# A minibinder series against phosphoribosylglycinamide formyltransferase

The starting design is a 66-residue minibinder that rests its second and third helices, and the loop between them, against phosphoribosylglycinamide formyltransferase from Bibersteinia trehalosi.

Target sequence: MNLALFASGNGSNVQAIIQAVQNGEISAKVACIVCDQPQAYVIERAKLANIDCFVLARKGMSRTEWEQQVVAYLQPKQINLVVLAGFMRILGNTMLDAYPNQIINIHPSLLPAFGGTVDAIGEAYRAGVSQTGVTIHWVDSGVDTGEIIAQQALAIDPNWTQDQLANEIHKIEHQLYPKTIQQIVSQR

Starting design: MTLEEVRRFVERFIRDVKDPRIKRLMRIHYEDMVRKGIDADDMHEYTLVFLREHGQDDAYAELERY

Folding the sequences together gives this model.
């Protein structure tokens, strides 16, 4: 089972997945990392782990043009599962058609709540809700609308700062995503 | 759609929408996208989702035409 991990930033979820593979907790291989931000720290994580990293900035490209180059890069690597792990771009039909039912995402809310936003943690915090969580789902043509694979709720302490809420969400993500990936790869 | 077209649409929407809660939420939504460096095509789709989620059917129909 060959994984491609997509990220746009720090890559803390990418790191959690790499460590889970190295520790034998995920029965798969991280074949590559794809990053759309040339300055993102996830590139350094890939270097430190000796994982091939494809860096392609979106500037000056349409979504289709960007995805065509990514699909061409991925094709010889025989990717079985595309894992969006802090990836900030909406995927279009080029990726969806190349990897049908093969793309998963993680979203820091109990979908459908706070779906379709770039800051679901901040929105939940500002809304003053008593509960939020993390959702892992299949990616379809909608934004945050695909079939849910796993969810974990988090009760919000009303005394938390937004940063404290974010930290608790990230702890859940770093445990739930590797566990869910292992469940997927063990069933294939 | 360009980044400038998105900005103008959002500014016009914020000026015209009557519900002060939706006005504040759209401003935060747009500012978050700018801060995170979201490109125009993705801003377009995120803004469509926002408009649908908040029942802004006329604005949705207008933005969808871009």
């Amino acid at each position: 089972m060959n994984l491609a991990l997509f990220a746009s930033g720090n890559g803390s979820n990418v790191q959690a997945i790499i460590q889970a593979v190295q520790n034998g907790e995920i029965s798969a291989k991280v074949a590559c990392i794809v990053c759309d931000q040339p300055q993102a720290y996830v590139i350094e994580r890939a270097k430190l782990a000796n994982i091939d990293c494809f860096v392609l900035a979106r500037k000056g490209m349409s979504r289709t043009e960007w995805e065509q180059q990514v699909v061409a890069y991925l094709q010889p690597k025989q990717i079985n599962l595309v894992v969006l792990a802090g990836f900030m771009r909406i995927l279009g039909n080029t990726m969806l058609d190349a990897y049908p039912n093969q793309i998963i995402n993680i979203h820091p809310s109990l979908l459908p709540a706070f779906g379709g936003t770039v800051d679901a943690i901040g929105e939940a915090y500002r809304a003053g809700v008593s509960q939020t969580g993390v959702t892992i789902h299949w990616v379809d043509s909608g934004v945050d609308t695909g079939e849910i694979i796993a969810q974990q709720a988090l009760a919000i302490d009303p005394n938390w700062t937004q940063d404290q809420l974010a930290n608790e969400i990230h702890k859940i993500e770093h445990q739930l995503y590797p566990k869910t990936i292992q469940q997927i790869v063990s069933q294939r | 759609m360009t980044l400038e077209e998105v900005r103008r649409f959002v500014e016009r929407f914020i000026r015209d929408v009557k519900d002060p809660r939706i006005k504040r939420l759209m401003r935060i939504h747009y500012e978050d996208m700018v801060r995170k460096g979201i490109d125009a095509d993705d801003m377009h789709e995120y803004t469509l989702v926002f408009l649908r989620e908040h029942g802004q059917d006329d604005a949705y129909a207008e933005l969808e035409r871009y």

The site consists mostly of target loops. Binder residues M33, K36, I38, Y46 and V49 cover a nonpolar patch made by the target's M88, I90, V118 and V143. Nearby, the binder's acidic D32, D39, D41, D42 and E45 meet the target's R58, R63, R89 and R126.

All structures and binding outcomes here are computational estimates, and none has been measured. Each candidate adds a mutation to the best design so far and is compared with it.

## D42→Y

On binder helix 3, D42 forms a salt bridge with target R63, lies against R89 and I90, and hydrogen-bonds to the I90 backbone. With tyrosine here, predicted affinity is far lower. The binder can no longer be placed reliably, probably because a bulky, neutral ring cannot reproduce the interactions of a compact carboxylate.

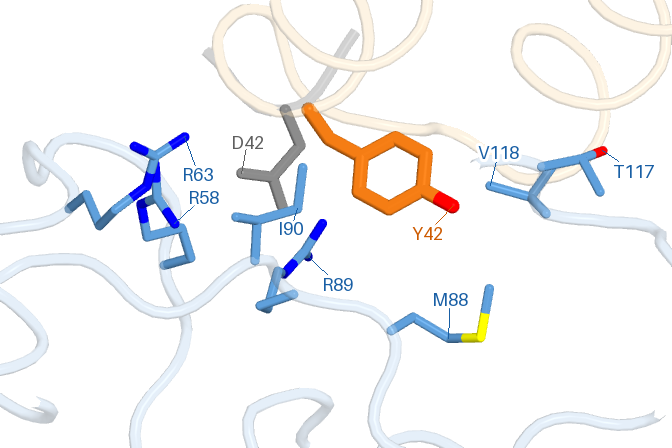
D42→Y overlaid on the earlier design's pose, with the old side chain gray, the new one orange and target residues, including R63, R89 and I90, blue. The close-ups each come from a single predicted structure, whose polar contacts are dashed; the discussion ignores those that don't recur across predictions.

## D41→W

The neighbouring binder residue, D41, pairs with target R58 and has a backbone hydrogen bond with R63. Tryptophan is predicted to destabilize the complex severely. No dependable binding arrangement emerges, and losing a negative charge beside these arginines is a likely cause.

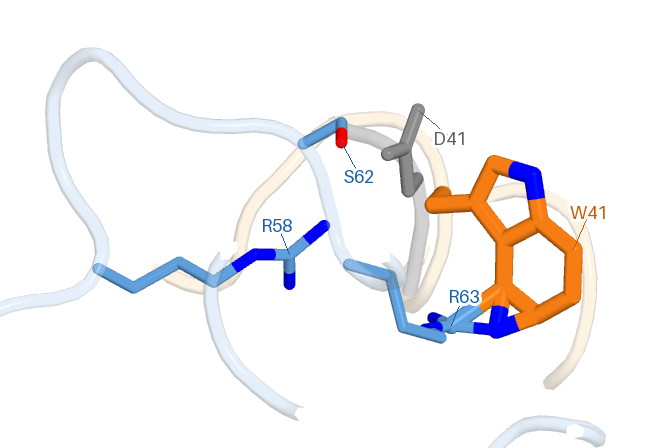
D41→W beside target R58, S62 and R63.

## E45→H

Further along helix 3, E45 makes a salt bridge with target R63 and leans on I90. The modelled interaction gets weaker with histidine. The candidate's placement is uncertain, but a polar, mostly neutral ring may be a poor partner for both the arginine and the isoleucine.

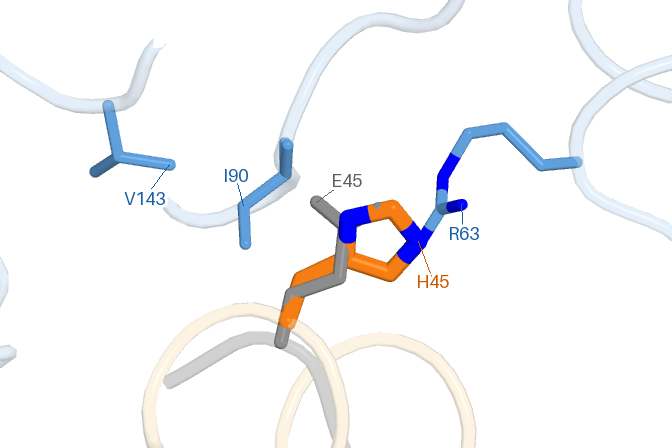
E45→H with target R63, I90 and V143.

## K36→F

K36, on binder helix 2, rests against target V118. Predicted binding is essentially unchanged by phenylalanine, so lysine stays. The ring reaches target M88 and D119 as well as V118, but the broader contact brings no evident benefit.

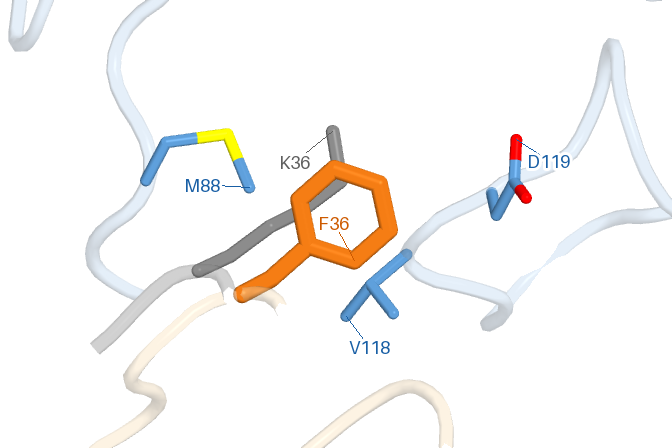
K36→F near target M88, V118 and D119.

## V49→G

The binder's V49 sits on helix 3 against target V143. Substituting glycine makes the modelled interaction much weaker and leaves the binder's position unresolved. Glycine has no side chain to cover V143, and its flexibility may also loosen the helix.

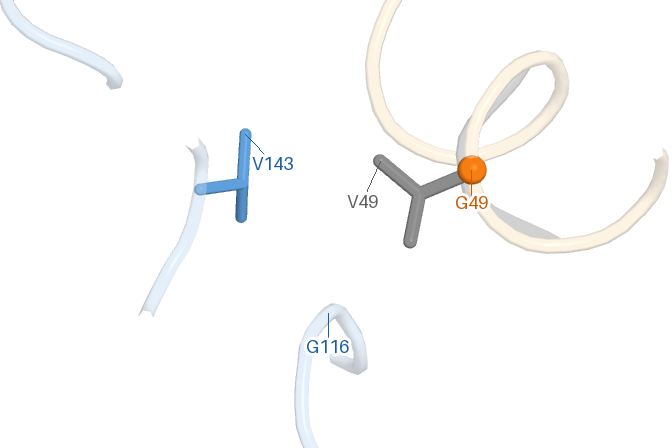
V49→G superimposed on the earlier design's pose, with target G116 and V143.

## G37→Q

G37, in the binder's connecting loop, only grazes target R89. Predicted affinity is about the same with glutamine, and the mutation is not kept. Contact with R89 remains marginal. Elsewhere, binder D41 gains a hydrogen bond to the target's R63 backbone and binder E45 reaches V143, to no clear effect.

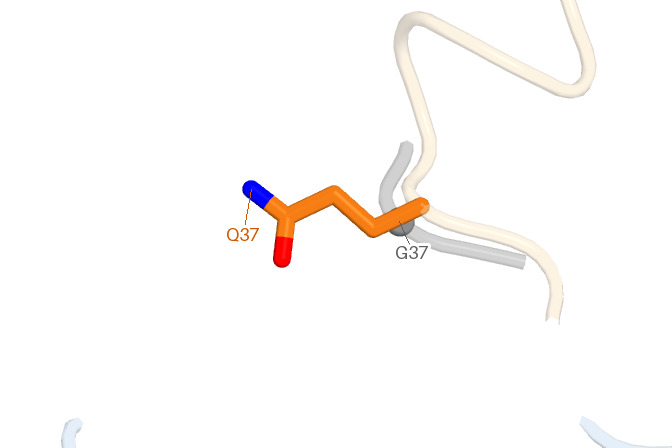
G37→Q, with no target residue near enough to be drawn.

## I38→Q

In the same loop, I38 nestles against target M88 and V118. Glutamine sharply reduces predicted binding, and the model settles on no trustworthy complex. A polar amide is probably costly to bury against these hydrophobic side chains.

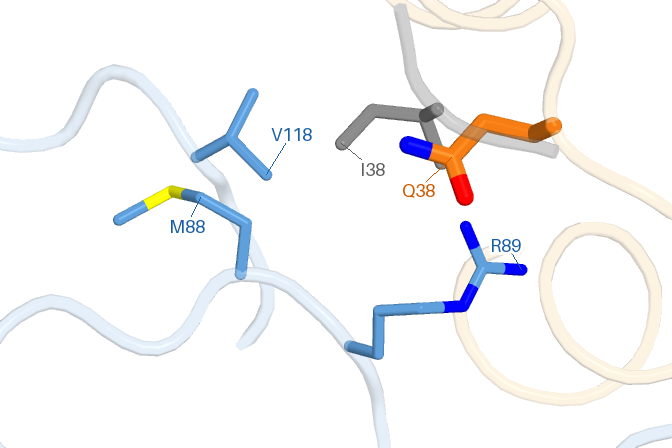
I38→Q among target M88, R89 and V118.

## D39→Q

The next binder loop residue, D39, forms salt bridges with target R58 and R89. Predicted affinity is lower when it becomes glutamine. The new contacts cannot be read with confidence, but a neutral amide presumably holds the arginines less well than a charged group does.

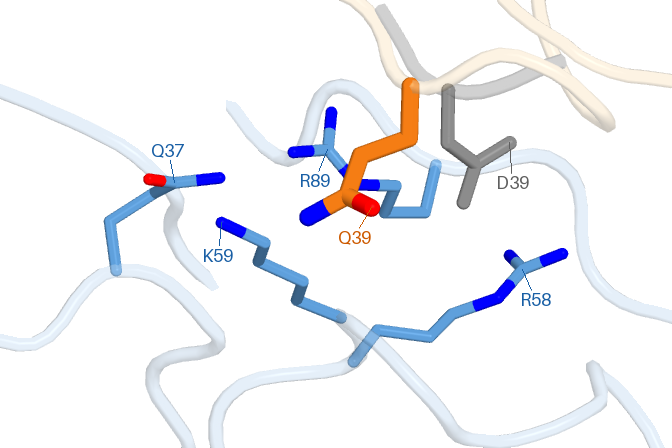
D39→Q with target residues including R58, K59 and R89.

## Y46→Q

Y46 extends from binder helix 3 to target I90, G116, V118 and V143. The change to glutamine is predicted to destabilize the complex greatly. No well-defined docking remains, which suggests that the broad aromatic ring anchors the binder among these loops.

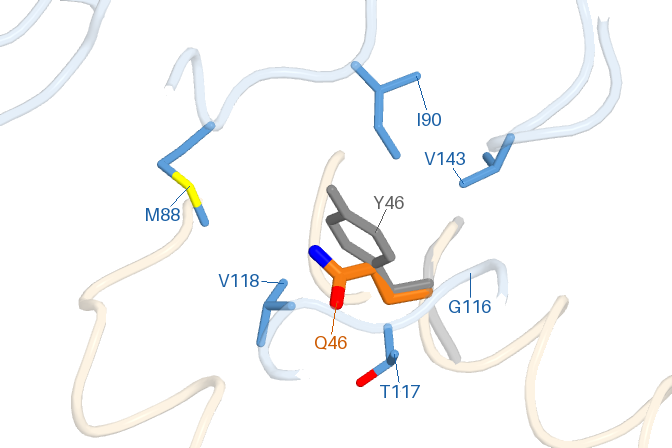
Y46→Q placed on the earlier design's pose, with target residues including I90, G116, V118 and V143.

## I28→N

On binder helix 2, I28 makes only glancing contact with target R126. Asparagine improves predicted binding, and this candidate becomes the best design so far. N28 also just brushes R126, so the contacts do not explain the gain. A polar group may simply suit this charged edge better than a hydrophobic one.

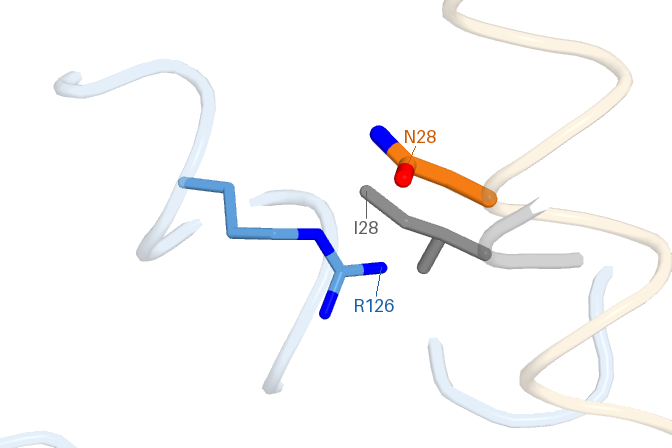
I28→N next to target R126.

## D41→L

In the design carrying N28, binder D41 retains its salt bridge with target R58. The modelled interaction gets weaker with leucine, which loses that pairing and scarcely reaches target R63. Together with the tryptophan result, this points to a need for negative charge here.

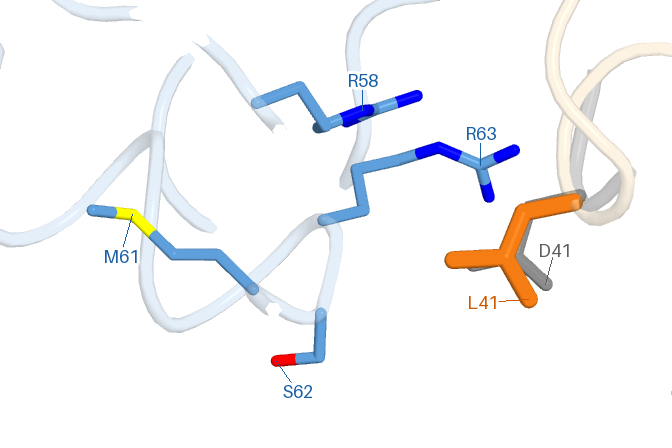
D41→L alongside target R58, M61, S62 and R63.

## E53→K

E53, on binder helix 3, has no consistent contact with the target. Reversing its charge with lysine gives higher predicted affinity, and K53 is carried forward with N28. The lysine hydrogen-bonds to the backbone of target G115. Binder D42 also gains a salt bridge with R58, and Y46 now meets target T117. The gain plausibly arises because lysine can donate a hydrogen bond to a backbone carbonyl, which glutamate cannot.

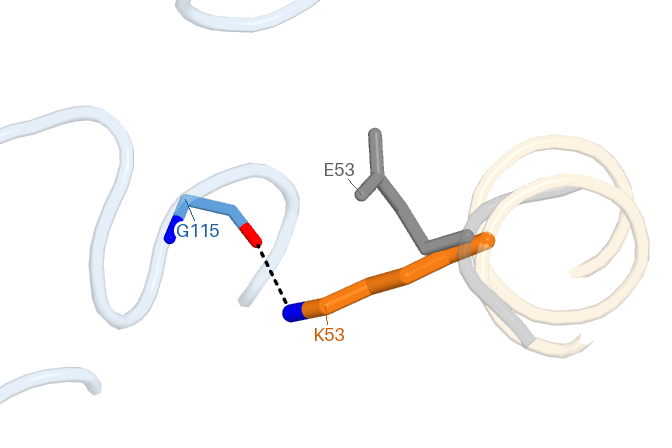
E53→K and target G115.

## N28→Q

Binder N28 lies at the fringe of the interface, just within reach of target R126. Lengthening it to glutamine leaves predicted binding about unchanged, so asparagine is retained. Q28 settles against R126, and binder D41 picks up a backbone hydrogen bond with R63. Polarity may matter more than reach at position 28, since the amides fare alike.

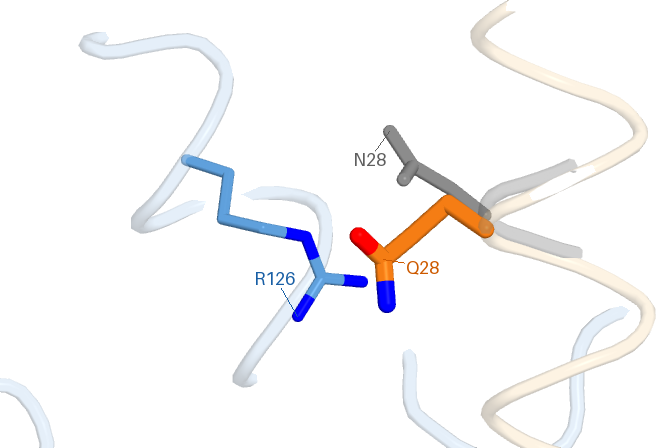
N28→Q beside target R126.

## Y46→W

In the best design so far, Y46 contacts target I90, G116, T117, V118 and V143. Tryptophan is predicted to destabilize the complex. It touches the same residues, but its neighbours' contacts shift. Binder I38 loses target V118, and D42 loses its salt bridge with R63 and its hydrogen bond to the I90 backbone. New contacts from D42 to target R89 and from V49 to G116 apparently do not compensate. The larger ring may push the surrounding interface out of register.

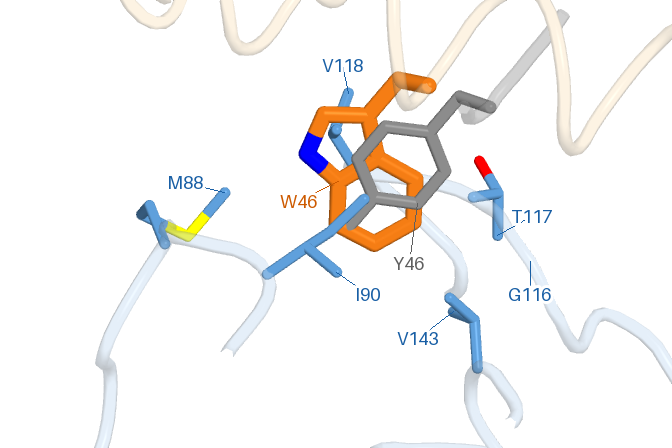
Y46→W among target M88, I90, G116, T117, V118 and V143.

## Y46→H

This candidate puts a smaller ring in place of the same tyrosine, which spans the target from I90 to V143. Predicted binding is reduced. Histidine keeps I90 and V118 but gives up G116, T117 and V143, so it seems too small and polar to fill the space.

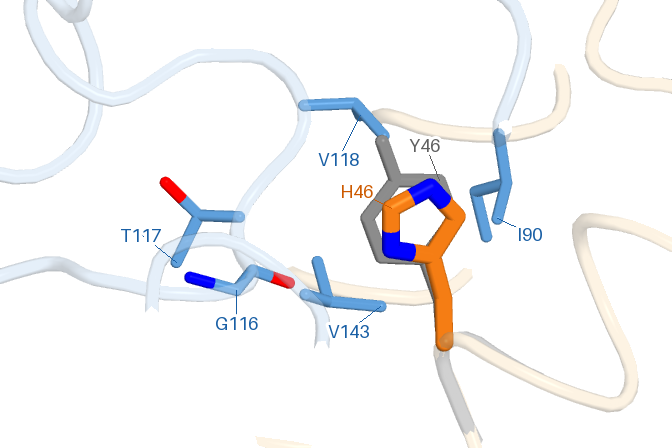
Y46→H with target I90, G116, T117, V118 and V143.

## E45→I

In the best design so far, binder E45 lies against target I90, without its earlier salt bridge to R63. The modelled interaction gets stronger with isoleucine, and the mutation is kept. I45 has the same partner, I90. An aliphatic side chain probably matches that surface better than glutamate or histidine, although histidine was tried in a design that still had the salt bridge to lose.

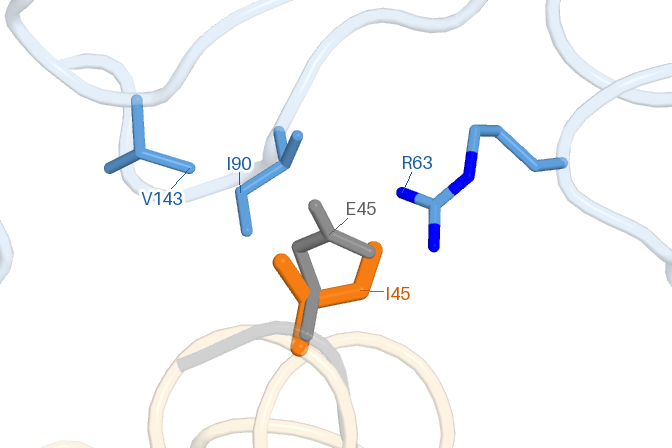
E45→I near target R63, I90 and V143.

## I28→N + E45→I + E53→K

The best design of the series combines these mutations. Its predicted affinity is far higher than that of the starting design, and its interface is modelled with confidence. In this complex, binder N28 rests on target R126, I45 lies against I90, and K53 hydrogen-bonds to the G115 backbone.

Final design: MTLEEVRRFVERFIRDVKDPRIKRLMRNHYEDMVRKGIDADDMHIYTLVFLRKHGQDDAYAELERY

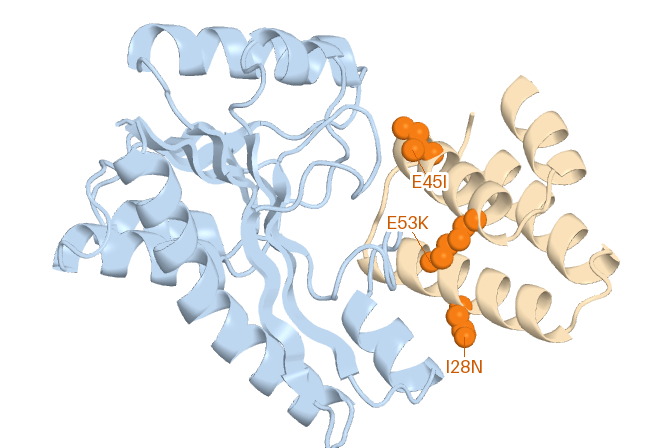
The whole final complex, with the target pale blue, the binder pale orange and the side chains that differ from the start as orange spheres.

## What this target wants from a binder

The predictions favor a closely fitted nonpolar centre: binder I38 against target M88 and V118, I45 against I90, V49 against V143, and Y46 among the target loops. Tyrosine is preferred at position 46 over glutamine, histidine and the larger tryptophan.

Beside that centre, they favor aspartates at binder positions 39, 41 and 42, facing target R58, R63 and R89. At the edges, they favor an amide at position 28 near R126 and a lysine at 53 that reaches the G115 backbone. Positions 36 and 37 tolerate the replacements tried without benefiting from them.

The changes to avoid, according to the predictions, are neutralizing those aspartates, making position 38 polar, putting histidine at 45, resizing the ring at 46 and removing the side chain at 49. Added contact alone is a poor guide, since several candidates touch more of the target with no rise in predicted affinity.